Designing a minibinder against a WYL domain-containing protein

The target is a WYL domain-containing protein from Pseudomonadota, possibly just one domain of the full protein. The site combines a strand, a short helical stretch and the loop at the C-terminal end.

Target sequence: MPYLDQEARRREVDEIPRTQRERLAFIDFQLYFLGELRRQDLIDRFESGSAGATRDIAQYKEIASDNLELDKAAKLYRPTKAFEPLFDHAPQRVLTALSQGFGQGLDAQSQPTVRCEYPTALNLPAAAVIAPITRAIRLGKAVRLHYTSVASGRTSKELVPLALVDIGLMWQVRAFDRKHRQFRDYVLTRMQDPEVLDDRPVLKEETVEQDVLWNRVIELELVAHPNHPRPEIVKMDYPMVDGVLKVRVRAAHSGYMLRRWCVDCSPDHRLAARDFPLWLKEPLDLYGSEAELAPGYVDPRVGTGKKIRAM

Starting binder, 68 residues: SEEEDLEKFQKEMLEYIERKMKKYGSSSGSNFSKSSLSSLEFFLEDAKKYSDNNIDIEDLRKEFEKIM

A model of the two together, with the target as the first chain:
């Protein structure tokens, strides 16, 4: 059993009972996406005893001994450089687990309990791209990668990733760009071959505490669009208090969120209420934020001859 | 022209400040939060960078601080 090729290991895993497979998938997930595994993690996730958690780790080692090693000083397991995932980690399940927890499980064979329809995810970053990024965020490390942008094509980058951001149609990474010495957003699917850098430590100016736009939280007041023919419907759809839905957004992503929510951000509420059932009551509350994509928003600095930048 | 657009920006700034001061000057209680006021403070500070002696920012800030 100790010497199997990857395909044989995956066939062996598929024959394991479902509850046991879920525990092994969790071990694989913790090592791959978070870079650390403690026996206590299994105990906490599955409410199992110490003996059960030890047995699960031993079974994982029997199938995939090259994937993990004991860090005796830290008293935890780490992935090795030879790590190859035992499980096919579906990107939607991974991103849900990382952002919201494990309530839906990691076993791809799960089925819904009632008839329902979920939208197909169109933006599908590969697990091999996600994993180094999420390890770097968790461990506070830099990454090296290739990035393909509309403006510059494929370039090499050294980034300090800080957070994942779901903007609706795609996932982004908020990161410090070491070349430009700025915090920027990068689309996960445009990253190639990310590598965690263990020997290039993260500096104070590269940390999330220094990201002004990330730390600036704006409270916005949304109302039923003034031209909506039946504003009572909008008040049914959203938990408004006295006709106002208050939302909090980070300045770094305000435009993306308002676009996602179909909010008319024009001062004269000129967008069609059919397409924009909400209106931002005071669009100038977005001043200085990353609001370029906010529907109908007009930055008051346009035309003054001065450079416009988010602050 | 850029001069006309700068004057338009300064007018929009004053109107925004007036709306916020009127809203916060109402007796409808403590709806104020730091996040709801941060855009106004930021706006006032950034407007100094575009205002070559056209607006007395200190007077506007003093009016804002009376609400606080």
């Amino acid at each position: 059993m100790p010497y199997l090729d990857q395909e044989a290991r995956r066939r062996e895993v598929d024959e394991i009972p479902r509850t046991q497979r879920e525990r092994l998938a969790f071990i694989d997930f913790q090592l791959y996406f978070l870079g650390e595994l403690r026996r206590q993690d299994l105990i906490d996730r599955f409410e199992s005893g110490s003996a059960g958690a030890t047995r699960d780790i031993a079974q994982y080692k029997e199938i995939a001994s090259d994937n993990l090693e004991l860090d005796k000083a830290a008293k935890l397991y780490r992935p090795t450089k030879a790590f190859e995932p035992l499980f096919d980690h579906a990107p939607q399940r991974v991103l849900t687990a990382l952002s919201q927890g494990f309530g839906q499980g990691l076993d791809a064979q799960s089925q819904p309990t009632v008839r329902c329809e979920y939208p197909t995810a169109l933006n599908l970053p590969a697990a091999a791209v996600i994993a180094p990024i999420t390890r770097a965020i968790r461990l506070g490390k830099a990454v090296r990668l290739h990035y393909t942008s509309v403006a510059s094509g494929r370039t090499s980058k050294e980034l300090v990733p800080l957070a994942l951001v779901d903007i609706g149609l795609m996932w982004q990474v908020r990161a410090f760009d070491r070349k430009h010495r700025q915090f920027r957003d990068y689309v996960l699917t445009r990253m190639q071959d990310p590598e965690v850098l263990d020997d290039r430590p993260v500096l104070k100016e590269e940390t999330v505490e220094q990201d002004v736009l990330w730390n600036r939280v704006i409270e916005l007041e949304l109302v039923a669009h003034p031209n909506h023919p039946r504003p009572e419907i909008v008040k049914m759809d959203y938990p408004m208090v006295d006709g106002v839905l208050k939302v909090r957004v980070r300045a770094a992503h305000s435009g993306y969120m308002l676009r996602r929510w179909c909010v008319d951000c024009s001062p004269d509420h000129r967008l069609a209420a059919r397409d924009f059932p909400l209106w931002l009551k005071e669009p100038l509350d977005l001043y200085g934020s990353e609001a370029e994509l906010a529907p109908g928003y007009v930055d008051p600095r346009v035309g003054t001859g001065k450079k416009i930048r988010a602050m | 022209s850029e001069e006309e657009d700068l004057e338009k920006f300064q007018k929009e700034m004053l109107e925004y400040i007036e709306r916020k001061m009127k809203k916060y000057g109402s007796s409808s209680g403590s709806n104020f939060s730091k996040s709801s006021l941060s855009s106004l403070e930021f706006f006032l500070e950034d407007a100094k960078k575009y205002s070559d002696n056209n607006i007395d920012i200190e007077d506007l800030r003093k009016e804002f601080e009376k609400i606080m």

Two binder helices face this site, where target Leu284, Tyr287 and Pro300 form a largely nonpolar patch. Acidic Glu221, Glu282 and Asp285 meet the first helix, while basic Arg301 and Lys306 meet the second. All structures and outcomes here are computed, so each verdict comes from a prediction and not from an experiment.

The first mutant changes binder aspartate 5 to alanine, and the predicted effect is favorable for binding. In the first helix, both side chains rest against target Gly303 and Thr304, and binder Ser36 gains a hydrogen bond to target Glu219. Alanine may suit this uncharged spot better and favors helix formation. This becomes the working design.

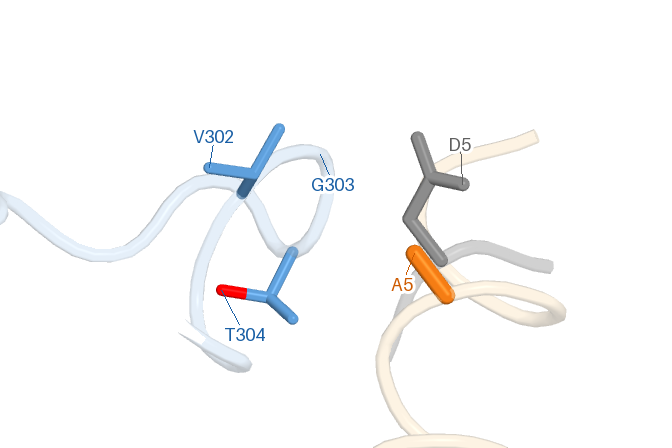
Aspartate 5 to alanine beside target Val302, Gly303 and Thr304, with the old side chain gray, the new one orange and target residues blue. Dashes in these pictures mark polar contacts in a single prediction; only those that persist from model to model count as bonds in the text.

Relative to the working design, serine 38 to aspartate leaves the predicted association about the same. In the second helix, serine only grazes target Arg216 and Val217, and aspartate finds no lasting contact despite the nearby positive charge. Serine stays.

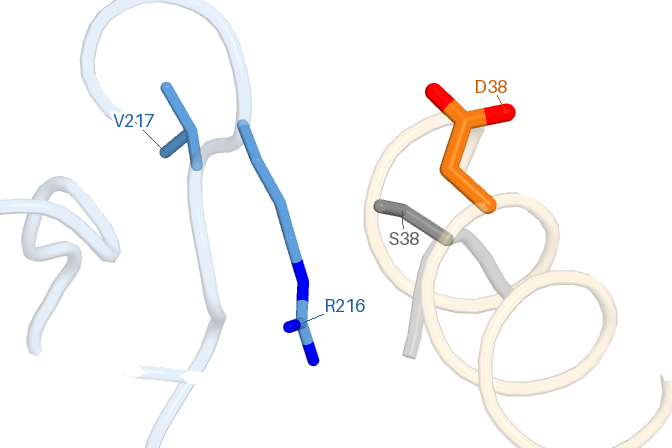
Serine 38 to aspartate, with target Arg216 and Val217.

The mutant combining asparagine 31 to leucine, phenylalanine 42 to isoleucine and aspartate 46 to arginine gives no real predicted gain or loss. Loop position 31 has no stable partner either way. Positions 42 and 46 lose their contacts, including those with target Tyr287 and Met311. The binder shifts, however, bringing its Glu58 to Tyr287 and its Phe9 to target Lys306, which may compensate. The working design is unchanged.

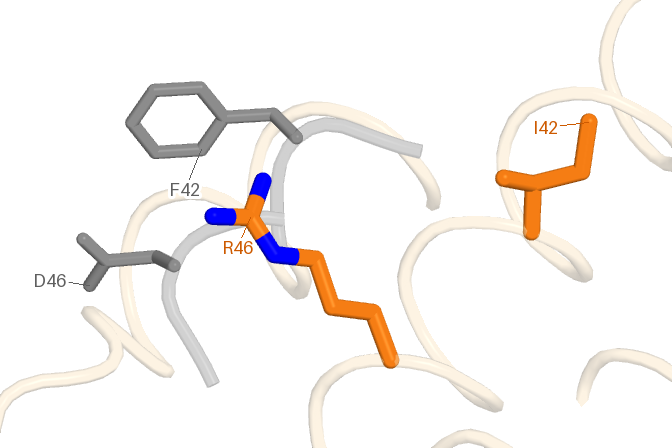
Phenylalanine 42 to isoleucine and aspartate 46 to arginine, with the old binder overlaid on the new pose.

For lysine 20 to aspartate with serine 38 to alanine, the predicted effect is strongly unfavorable for binding. Lys20, in the first helix, forms a salt bridge with target Asp285, whereas the mutant cannot be placed reliably. Repulsion between two aspartates is a plausible cause, though neither replacement is tested alone. Both are discarded.

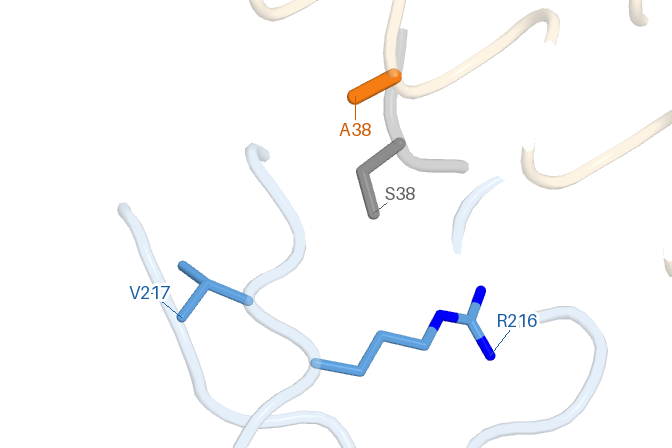
Serine 38 to alanine near target Arg216 and Val217, with the mutant overlaid on the earlier pose.

Compared with the working design, serine 39 to valine plus phenylalanine 42 to asparagine strengthens the predicted association. Val39 settles against target Asp285, which serine only brushes. Asn42 gives up the ring's contacts with target Arg216 and Gly288, keeps Tyr287 and Met311, and hydrogen-bonds to the Met311 backbone. Binder Ser35 also trades a hydrogen bond with target Arg248 for one with the Glu219 backbone. Closer packing and backbone bonding may both help, and the pair is carried forward.

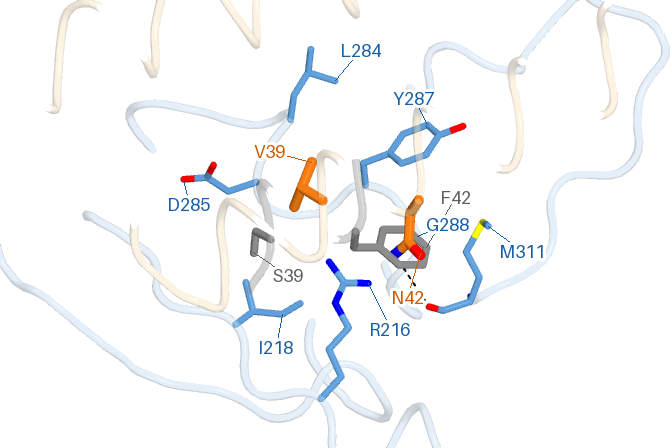
Serine 39 to valine and phenylalanine 42 to asparagine, with target Arg216, Asp285, Tyr287 and Met311.

The mutant with phenylalanine 9 to alanine, glutamate 12 to aspartate and aspartate 46 to tyrosine is one to drop, as it is predicted to bind far worse. No dependable bound arrangement emerges. Glu12 is peripheral, but Phe9 lies against target Tyr287, Pro300 and Arg301, and Asp46 hydrogen-bonds to Tyr287 and pairs with Arg301. Losing the ring, the charge or both could be responsible.

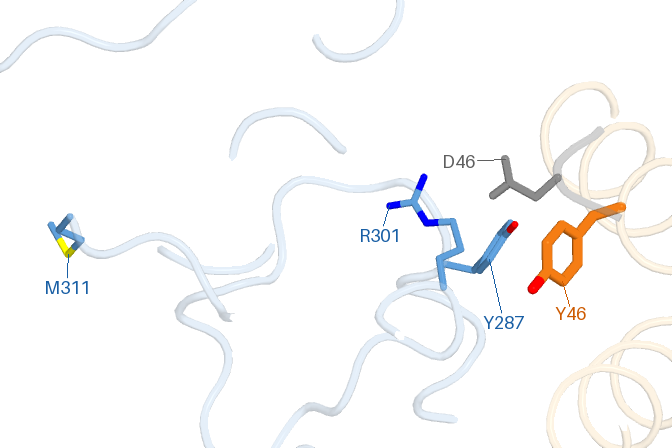
Aspartate 46 to tyrosine, with target Tyr287, Arg301 and Met311.

For glutamate 12 to histidine, the computed effect on binding is neutral. Glutamate skims target Leu284 and Pro300 from the first helix, while the histidine ring leans on Pro300. That closer contact apparently adds little, and Glu12 stays.

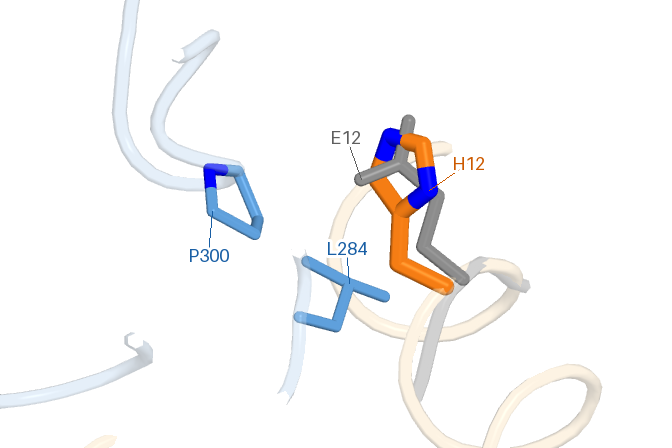
Glutamate 12 to histidine, with target Leu284 and Pro300.

Relative to the working design, arginine 19 to tyrosine with aspartate 46 to glutamate greatly weakens the predicted association. The mutant has no trustworthy placement. Tyrosine cannot reproduce the salt bridge from Arg19 to target Glu282, and glutamate, though still acidic, may be too long to engage target Tyr287 and Arg301 as aspartate does. Neither is kept.

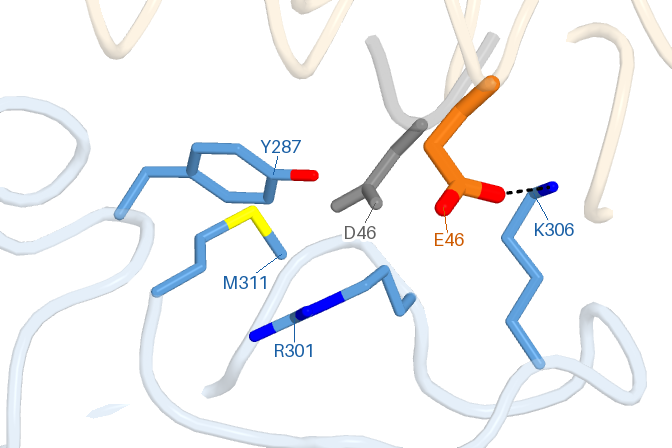
Aspartate 46 to glutamate, with target Tyr287, Arg301, Lys306 and Met311.

The arginine 19 to leucine and tyrosine 50 to tryptophan mutant is dropped, with far poorer modelled binding. Leu19 hardly reaches target Glu282, so the salt bridge goes. Trp50, in the second helix, still meets target Lys306, but binder Asn42, Glu45 and Asp46 each lose an interaction with target Met311. The missing charge or the bulkier ring could be the cause.

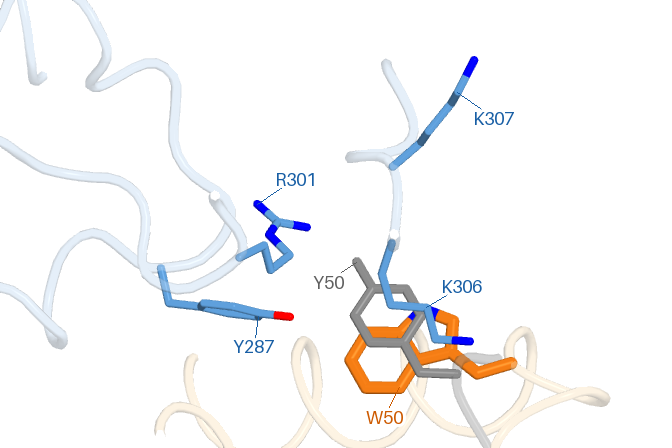
Tyrosine 50 to tryptophan, with target Tyr287, Arg301, Lys306 and Lys307.

For phenylalanine 43 to lysine, the predicted effect is unfavorable for binding. Phe43 sits against target Tyr287 from the second helix, while lysine finds no stable partner. The binder shifts, and its Ser35 leaves target Ile218 and Glu219. A charge probably fits poorly in this nonpolar spot, and the replacement is discarded.

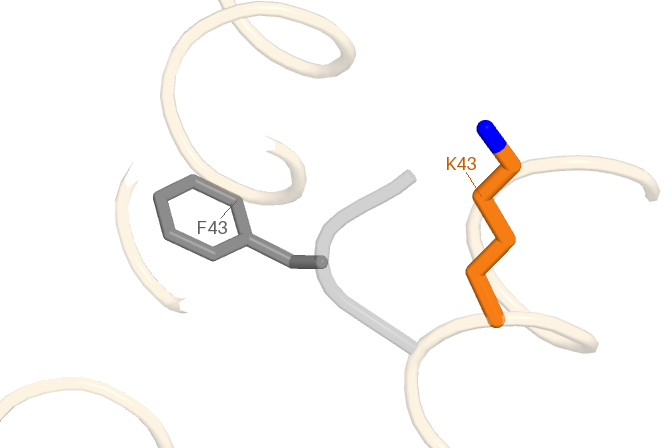
Phenylalanine 43 to lysine, with the old binder overlaid on the new pose.

Against the working design, phenylalanine 43 to isoleucine strengthens the modelled association. Isoleucine keeps the contact with target Tyr287, and binder Met13 now reaches target Leu284, Tyr287 and Pro300. The smaller hydrophobic side chain may make room for that methionine on the first helix. Ile43 is carried forward.

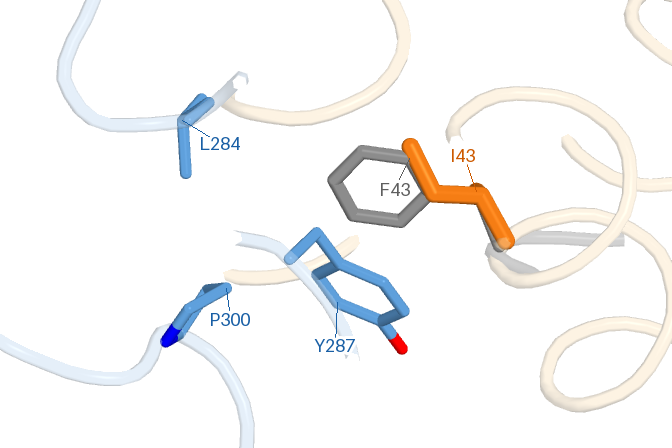
Phenylalanine 43 to isoleucine, with target Leu284, Tyr287 and Pro300.

The lysine 23 to leucine and glutamate 45 to tryptophan mutant is one to drop, with much weaker binding expected. Two salt bridges disappear, from Lys23 to target Glu221 and from Glu45 to target Arg309, along with Glu45's contact with target Met311. Neither new residue engages the target, suggesting that hydrophobic bulk is a poor substitute for charge pairing, though the separate costs are unknown.

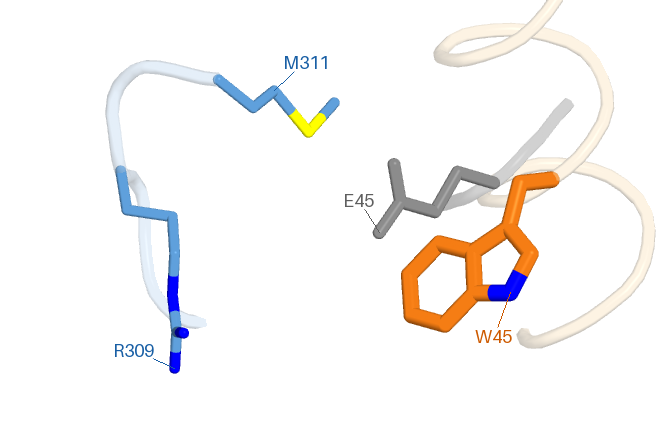
Glutamate 45 to tryptophan, with target Arg309 and Met311.

Relative to the working design, serine 38 to aspartate, tyrosine 50 to phenylalanine and isoleucine 57 to leucine together strengthen the predicted association. Position 38 still only grazes target Arg216, and loop position 57 remains without a lasting contact. Phe50, lacking the hydroxyl, keeps target Lys306, adds Arg301 and makes a backbone hydrogen bond to Lys306. The new contacts are at position 50, but its contribution is not isolated. All three are kept.

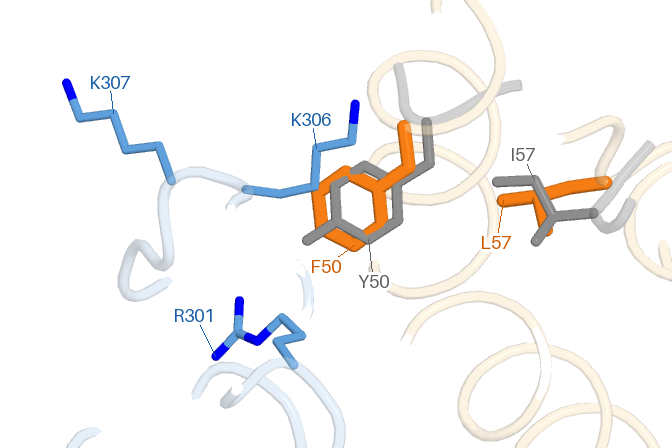
Tyrosine 50 to phenylalanine and isoleucine 57 to leucine, with target Arg301, Lys306 and Lys307.

The methionine 13 to phenylalanine and phenylalanine 50 to tryptophan mutant is dropped, being predicted to bind worse. Both larger residues keep their packing partners, but the backbone hydrogen bond to target Lys306 disappears. Binder Phe9 also loses target Arg301, and binder Asn42 loses target Met311, as though extra bulk were pushing neighbors away.

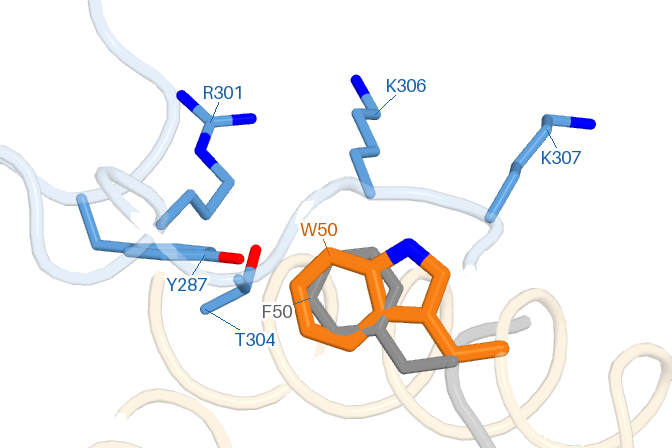
Phenylalanine 50 to tryptophan, with target Tyr287, Arg301 and Lys306.

The best design overall carries Ala5, Asp38, Val39, Asn42, Ile43, Phe50 and Leu57, and is predicted to bind far better than the start, with a confidently modelled interface.

Final sequence: SEEEALEKFQKEMLEYIERKMKKYGSSSGSNFSKSSLDVLENILEDAKKFSDNNIDLEDLRKEFEKIM

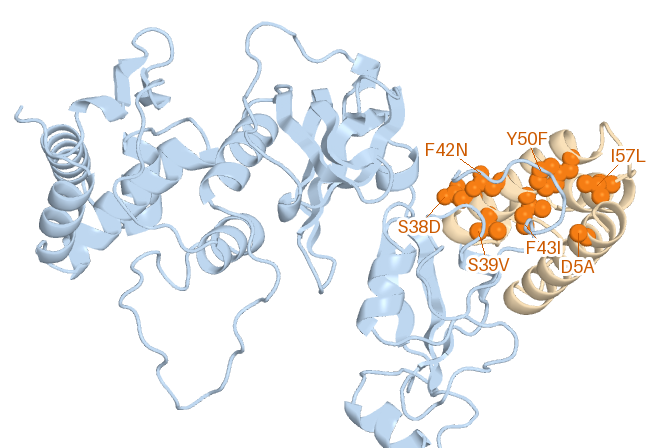
The final complex, with the target pale blue, the binder pale orange and side chains that differ from the start as orange spheres.

For this target, the predictions favor nonpolar cover over Leu284, Tyr287 and Pro300, supplied by binder Phe9, Met13, Tyr16 and Ile43. At position 43, isoleucine beats phenylalanine, which beats lysine. Along the target's terminal loop, they favor a small, uncharged residue at binder position 5. Asn42 and Phe50 there, and Val39 against target Asp285, belong to favored combinations.

Around that core, the predictions favor complementary charges: binder Arg19, Lys20 and Lys23 facing target Glu282, Asp285 and Glu221, and binder Glu45 and Asp46 facing target Arg309 and Arg301. Mutants altering these established pairs fare far worse, although each has multiple replacements, and an earlier design tolerates Arg46 in a shifted pose. On this evidence, avoid breaking those pairs or putting lysine at 43, and be wary of tryptophan at 50, which appears only in mutants predicted to bind worse.